The target is glutathione S-transferase kappa 1 from Strongyloidea: MRSRIPIDFFFDVISPYSWIGFEGLMRYRQVWPIDVHLRPFYLAGIMKATKNPGAPMMLDRKQAHMELDIRRNAKYWDIPISLPKDFKIIAFTKSSALVQRLLLAIQKQQPSSVVEQCARLLWRRFFTGHKSIFGEEDLQQVLKRLPDCDEDTLLNLAVTEEIKTALRTNTDEALAHGCFGAPWIHV

The starting binder is a 64-residue minibinder: MKTLEELLKEFIKKLRELFKEYNKNNGFFGDGDSFQRFLKELFKAMRKFDRLLKKIKRREKRKS

Predicted structure:
Amino acid sequence: MRSRIPIDFFFDVISPYSWIGFEGLMRYRQVWPIDVHLRPFYLAGIMKATKNPGAPMMLDRKQAHMELDIRRNAKYWDIPISLPKDFKIIAFTKSSALVQRLLLAIQKQQPSSVVEQCARLLWRRFFTGHKSIFGEEDLQQVLKRLPDCDEDTLLNLAVTEEIKTALRTNTDEALAHGCFGAPWIHV
Amino acid sequence: MKTLEELLKEFIKKLRELFKEYNKNNGFFGDGDSFQRFLKELFKAMRKFDRLLKKIKRREKRKS
Repeated sequence: MRSRIPIDFFFDVISPYSWIGFEGLMRYRQVWPIDVHLRPFYLAGIMKATKNPGAPMMLDRKQAHMELDIRRNAKYWDIPISLPKDFKIIAFTKSSALVQRLLLAIQKQQPSSVVEQCARLLWRRFFTGHKSIFGEEDLQQVLKRLPDCDEDTLLNLAVTEEIKTALRTNTDEALAHGCFGAPWIHV
Repeated sequence: MKTLEELLKEFIKKLRELFKEYNKNNGFFGDGDSFQRFLKELFKAMRKFDRLLKKIKRREKRKS
């Protein structure tokens, strides 16, 4: 009867607000005529290109405010999200590039529902369990929980030039449309 | 009287405006309060769309 409206959801799993936005949109998808297309991008690349150092990385007061805001949204949305103690240090010193490329590798070979499951497992691991998502061993543990995923095949694909280019393309597309943070939503 | 096509075009335009406003207020990692406001406005727009769609369906039924 009515066309589904495509929504591009650009996100990076290092962003706690990406998880909040994700769950909000996925609940609307059940009721409204929207089709959510997941677009993993590289938030650190956005920050570099816009010369935005990120508020949590600059000020302890900003992280304390963000913690309170996350707690309120956790209750409102019933999402088990909380910031790890050392989130400022993690956000400054760790790269999400490998995990974002893994999401793209899954997206290439698997239905969108598997990408959604993986993103949720990563967010629960990082923002509920406060465990790392940045090393290959961390990602192997997440992949073992997904149906029909070959960990070695996906991790090998994630370091190919094809997938590196896919991450760059999504990041550059968001930048071209004026993105300066995450999540970023395009209709 | 609006056609279904015209209703869809107006709804898509409203969605684009809402997402543009949300993106404008989004910070480095986002803003939870801004997202909550966005969802309230989205829900309002969707309710309006559903009402107008039902009106169109009633009119089509009378014509048949």

The site spans helical target residues such as Tyr28, Asp69 and Trp77, strand residues such as Ile5 and Ile185, and loop residues such as Arg2, Trp32 and Pro33. All structures here are computed, so every effect on binding is a prediction, not a measurement.

Each variant is compared with the template, the best design so far, which at first has no reliable docked position. Changed residues belong to the binder, and the partners they touch belong to the target.

Problem: What follows from I12V in helix 1, D31M in the loop and L39M in helix 2, where no contacts can yet be assigned?

Solution: The set is predicted to be neutral. The binder still finds no dependable placement, so the template stays.

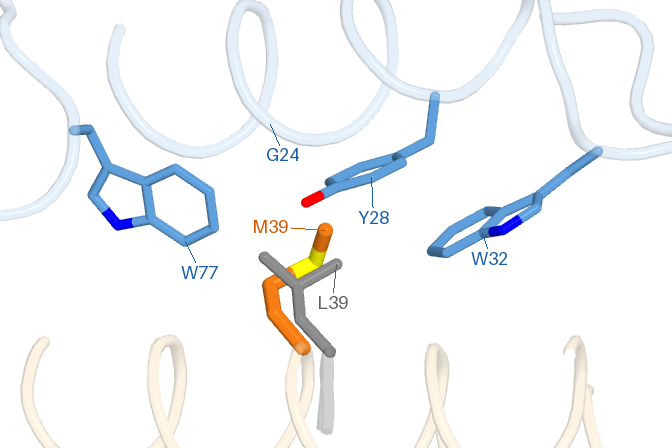
L39M near target Gly24, Tyr28, Trp32 and Trp77, with the old side chain gray, the new one orange and target residues blue. Each close-up shows one of several predicted models, with close polar atoms joined by dashes; the text counts only contacts that most of the models share.

Problem: Binder Met46 and Asp50, in helix 2, have no known partners. What do M46L and D50W do?

Solution: The variant ranks about the same and is set aside. Even with a large aromatic replacing a charge, its position remains uncertain.

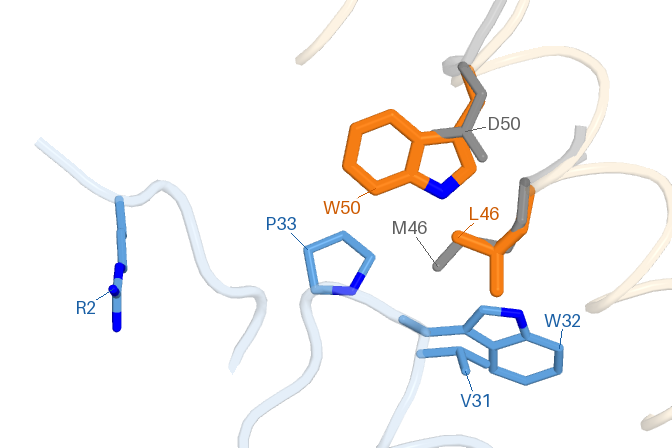
M46L and D50W near target Arg2, Val31, Trp32 and Pro33.

Problem: How do L8M in helix 1 and F29Y in the loop fare, again with no established contacts?

Solution: Predicted binding is essentially unchanged. These conservative changes leave the docking unresolved and are dropped.

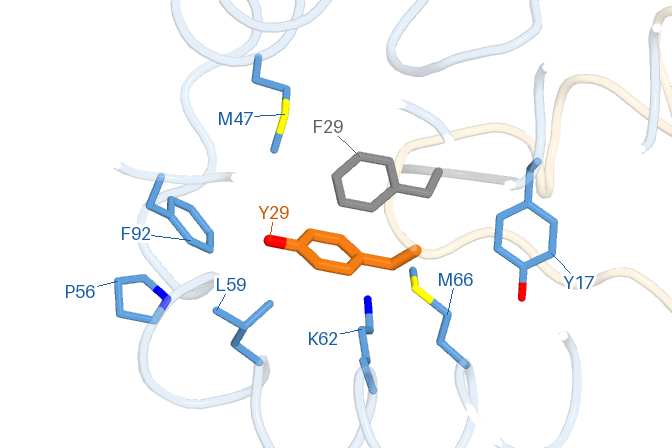
F29Y near target Tyr17, Lys62 and Met66.

Problem: What happens when G27A, ending helix 1, joins L39M and I56A in helix 2 of the unplaced binder?

Solution: This is a better predicted binder and becomes the template. It now docks, with Ala27 against target Phe180 and Met39 among Gly24, Tyr28, Trp32 and Trp77, while Ala56 has no lasting partner. Alanine may steady the helix, and flexible methionine plausibly suits the aromatic patch. However, L39M brought no gain in its earlier combination, and no change can be credited alone.

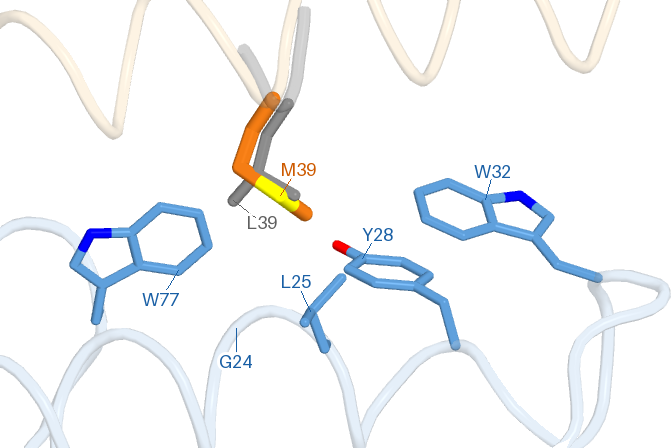
L39M with target Gly24, Leu25, Tyr28, Trp32 and Trp77.

Problem: Binder loop residue Asp31 lies near target Asp69, and Met46 rests on Trp32 and Pro33. What is the effect of D31M with M46V?

Solution: The pair is a predicted gain, and both are kept. Met31 lies against target Tyr17, Ile20 and Asn73 and makes a backbone hydrogen bond to Asp69, while Val46 adds Val31 to its partners. Binder Asp33 no longer sits close to Asp69 either. Less repulsion between acids and more nonpolar packing probably contribute.

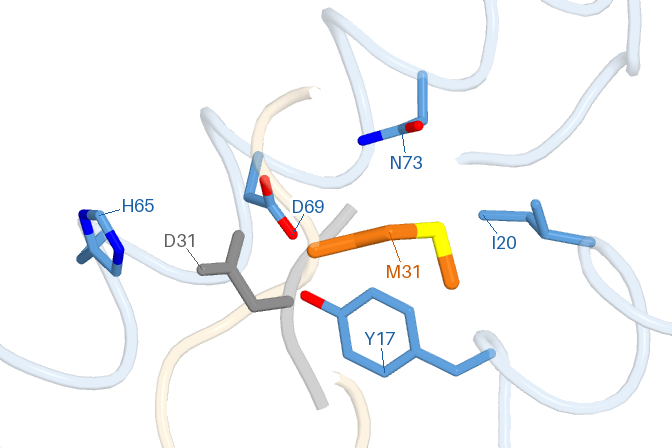
D31M with target Tyr17, Ile20, Asp69 and Asn73.

Problem: Binder Ile12 touches target Ile5, while in helix 2 Phe49 touches Pro33 and Lys57 has no regular partner. How do I12V, F49Y and K57E compare?

Solution: The variant ranks lower and is discarded. Val12 keeps Ile5 and Glu57 reaches Arg2, but Tyr49 leaves Pro33. Binder Leu8 and Leu15 also lose Ile5 and Ile34, respectively, suggesting looser hydrophobic packing.

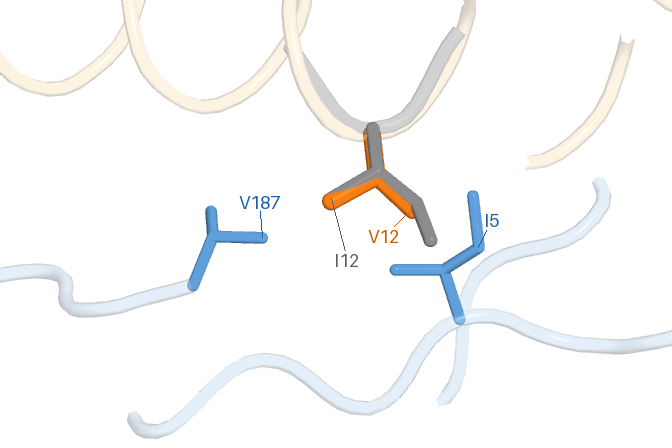
I12V with target Ile5 and Val187.

Problem: What if I12V, at the Ile5 contact, comes with D33T and D50E, which replace helix 2 acids lacking steady partners?

Solution: The result is a large predicted loss. Thr33 only grazes target Asp69, as Glu50 does Val31. Binder Leu15 loses Ile34, and Met31 loses Tyr17 and Ile20. Reduced packing may contribute, though it does not clearly explain so large a drop.

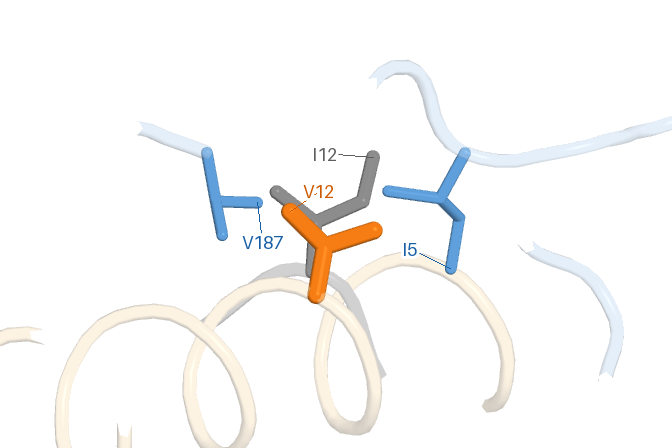
I12V beside target Ile5 and Val187.

Problem: Binder Phe29 brushes target His65, Phe49 touches Pro33, and Asp50 is unengaged. What do F29W, F49W and D50E bring?

Solution: This variant is predicted to bind much more weakly. Trp29 meets target Met66, Trp49 keeps Pro33, and Glu50 forms a salt bridge with Arg2. Yet the binder shifts, and Met31 loses Tyr17, Ile20 and Asp69. The bulky tryptophans may force a poorer fit.

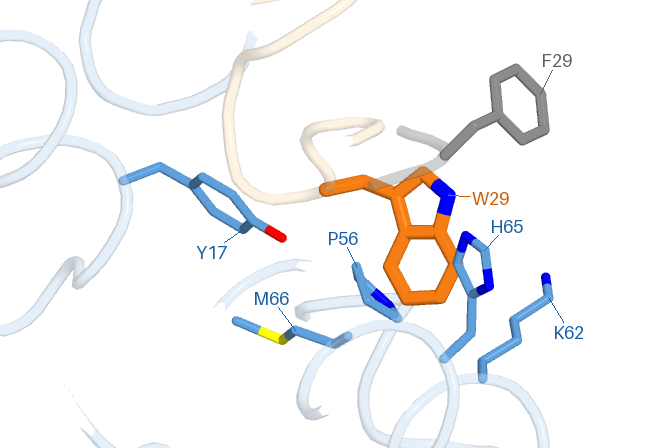
F29W with target Tyr17, His65 and Met66, the old binder laid onto the new pose.

Problem: Binder Phe19, in helix 1, sits among target Ile7, Leu25, Ile185 and Val187. Phe28 in the loop touches Asn52 and Phe180, and Phe43 in helix 2 touches Tyr28, Val31 and Trp32. What comes of F19M, F28Y and F43Y?

Solution: The set is predicted to be strongly deleterious, and reliable docking disappears. Removing a ring from one greasy pocket while adding hydroxyls at other contacts could spoil the fit, but the effects cannot be separated.

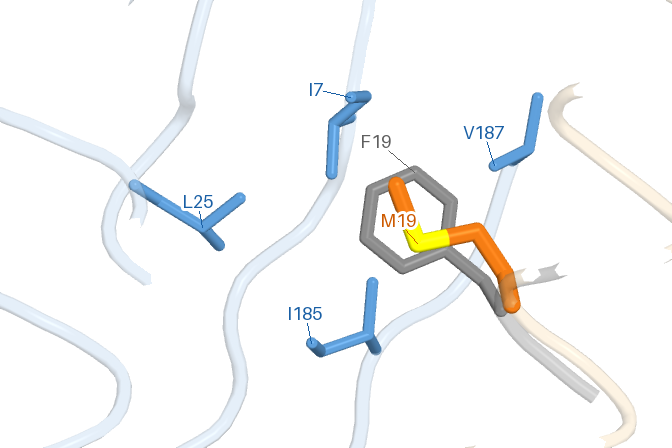
F19M with target Ile7, Leu25, Ile185 and Val187.

Problem: Binder Leu8 and Ile12 share target Ile5, and Val46 covers Val31, Trp32 and Pro33. How do L8I, I12A and V46A perform?

Solution: They give a far poorer predicted binder with no trustworthy placement. The short alanines probably leave gaps in the packing of both helices.

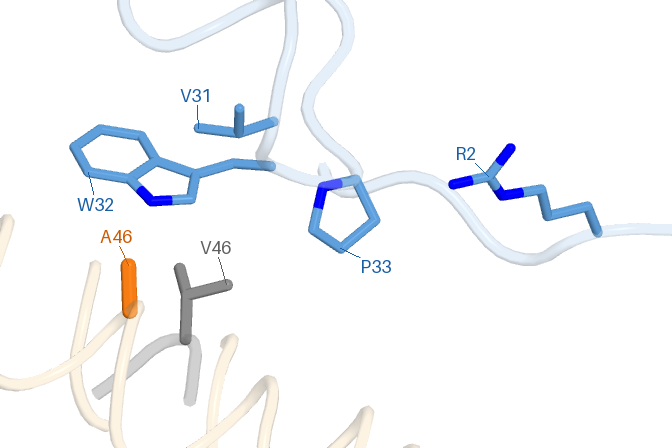
V46A with target Arg2, Val31, Trp32 and Pro33.

Problem: In helix 1, binder Leu4 has no steady partner and Lys24 grazes target Phe180, while loop residue Phe29 brushes His65. What results from L4P, K24R and F29M?

Solution: The variant ranks higher and is the new template. Pro4 stays unengaged and Arg24 still only grazes Phe180, but Met29 settles against Lys62 and His65. Its flexible chain may fit there better than a ring, though it is not tested alone. Binder Met31 loses Tyr17, Ile20 and Asp69, so those contacts appear dispensable.

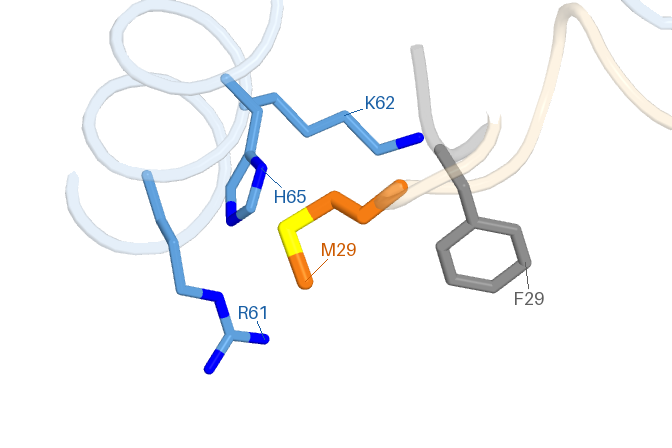
F29M with target Arg61, Lys62 and His65.

Problem: In this template, binder Asp50 forms a salt bridge with target Arg2, while Phe28 and Lys61, late in helix 2, lack steady partners. What about F28M, D50E and K61R?

Solution: A predicted loss follows, and the template stays. Met28 skims target Lys62, Arg61 remains free, and Glu50 only brushes Arg2, Val31 and Pro33. Binder Met29 loses His65 and Phe43 loses Val31. New backbone hydrogen bonds elsewhere apparently cannot offset the lost salt bridge and packing.

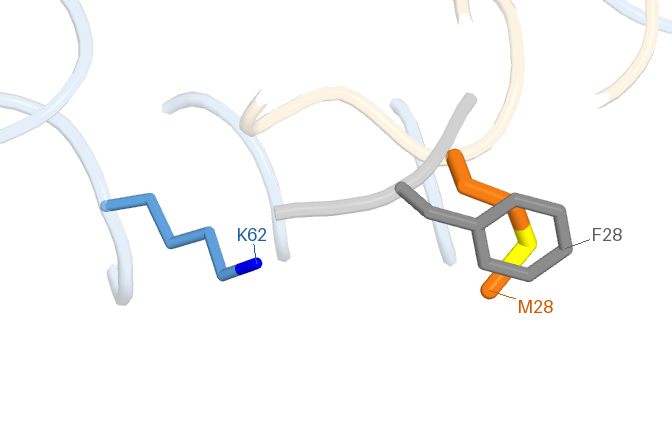
F28M with target Lys62.

Problem: In helix 1, binder Arg16 leans on target Val187 and Tyr22 on Pro183 and Ile185, while Phe28 is unengaged. What do R16Q, Y22L and F28W do?

Solution: The variant ranks far lower and cannot be placed with confidence. Shorter side chains may cover the target's nonpolar surface less well, or tryptophan may crowd the loop.

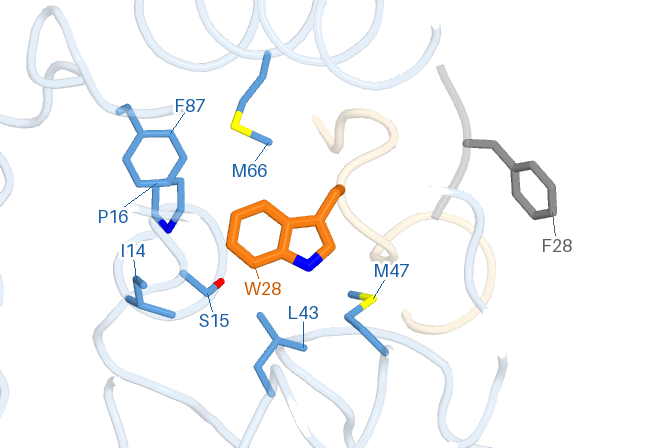
F28W near target Pro16, Met47, Met66 and Phe87, the variant laid onto the template's pose.

Problem: With binder Asp50 paired to target Arg2 and Lys57 free, how do D50E and K57E fare?

Solution: The pair is predicted to be deleterious. Glu57 takes over the salt bridge, and Glu50 merely skims Val31 and Pro33. Despite new loop contacts, binder Met29 again loses His65 and Phe43 loses Val31. Pairing with Arg2 seems insufficient if the surrounding fit suffers.

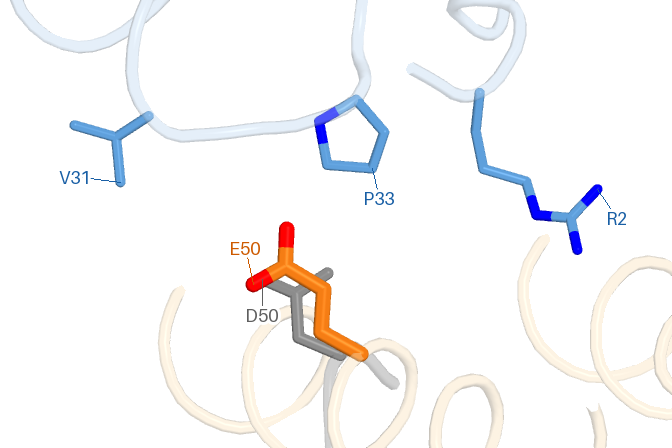
D50E with target Arg2, Val31 and Pro33.

Problem: Binder Glu41 and Lys63, in helix 2, make no lasting target contact. What follows from the charge reversals E41K and K63E?

Solution: They are predicted to be neutral and are not kept. Neither new side chain engages the target, which probably explains the tolerance. Binder Gly32 gains a backbone hydrogen bond to Asp69, while Met29 loses His65.

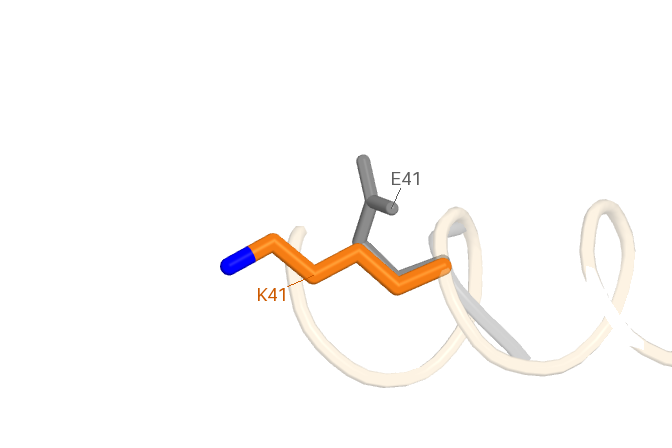
E41K, with no target residue near enough to draw.

Problem: Binder Tyr22 touches target Pro183 and Ile185, Gly32 in the loop has a backbone hydrogen bond to Arg72, and Leu42 in helix 2 rests on Trp32. What is the effect of Y22H, G32D and L42I?

Solution: The predicted loss is large, with no dependable docking left. Aspartate may restrict the loop and bring negative charge near target Asp69, while histidine and isoleucine may pack less well.

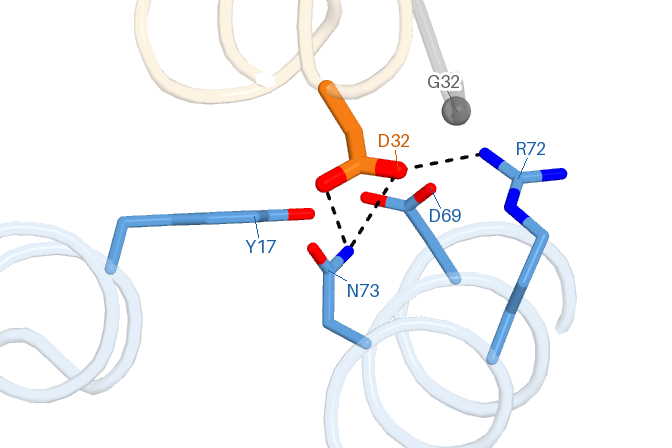
G32D with target Tyr17, Asp69, Arg72 and Asn73.

Problem: Binder Arg16 touches target Val187, Phe19 fills the pocket of Ile7, Leu25, Ile185 and Val187, and Leu42 meets Trp32. How do R16L, F19S and L42H compare?

Solution: This is a much poorer predicted binder, again without a reliable position. Serine would leave the pocket largely empty and histidine would add polarity against Trp32, both plausible causes.

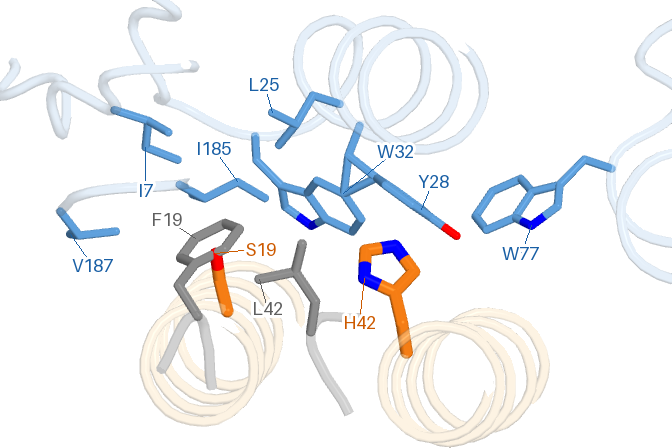
F19S and L42H with target Ile7, Leu25, Trp32, Ile185 and Val187.

The best design carries L4P, K24R, G27A, F29M, D31M, L39M, M46V and I56A. It ranks far higher than the start and has a confidently predicted interface: MKTPEELLKEFIKKLRELFKEYNRNNAFMGMGDSFQRFMKELFKAVRKFDRLLKKAKRREKRKS

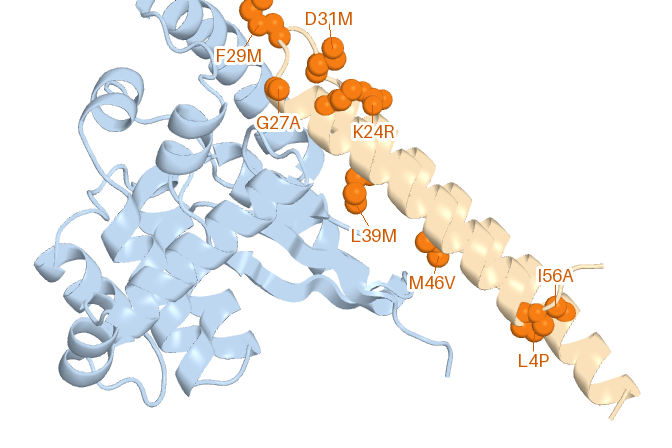
The final complex, with the target pale blue, the binder pale orange and changed side chains as orange spheres.

The predictions favor broad nonpolar coverage by both binder helices, although grouped changes leave individual contributions uncertain. In helix 1, they favor full-sized aliphatic residues at 8, 12 and 15 against target Ile5, phenylalanine at 19 by Ile7 and Leu25, tyrosine at 22 over Pro183, and alanine at 27 against Phe180. In helix 2, Phe35, Met39, Leu42, Phe43, Val46 and Phe49 supply the hydrophobic cover running from target Trp77 through Tyr28 and Trp32 to Pro33.

In the binder loop, the models favor flexible methionine at 29, an uncharged residue at 31 and glycine at 32. Polar support comes from binder Asn23 bonding to the backbone of target Ile185, and from Asp50 pairing with Arg2. The predictions argue against shrinking or polarizing the packed side chains, putting tryptophan in the loop, or placing acids near target Asp69. They also disfavor glutamate at 50, which ranks lower in every combination tried but is never tested alone.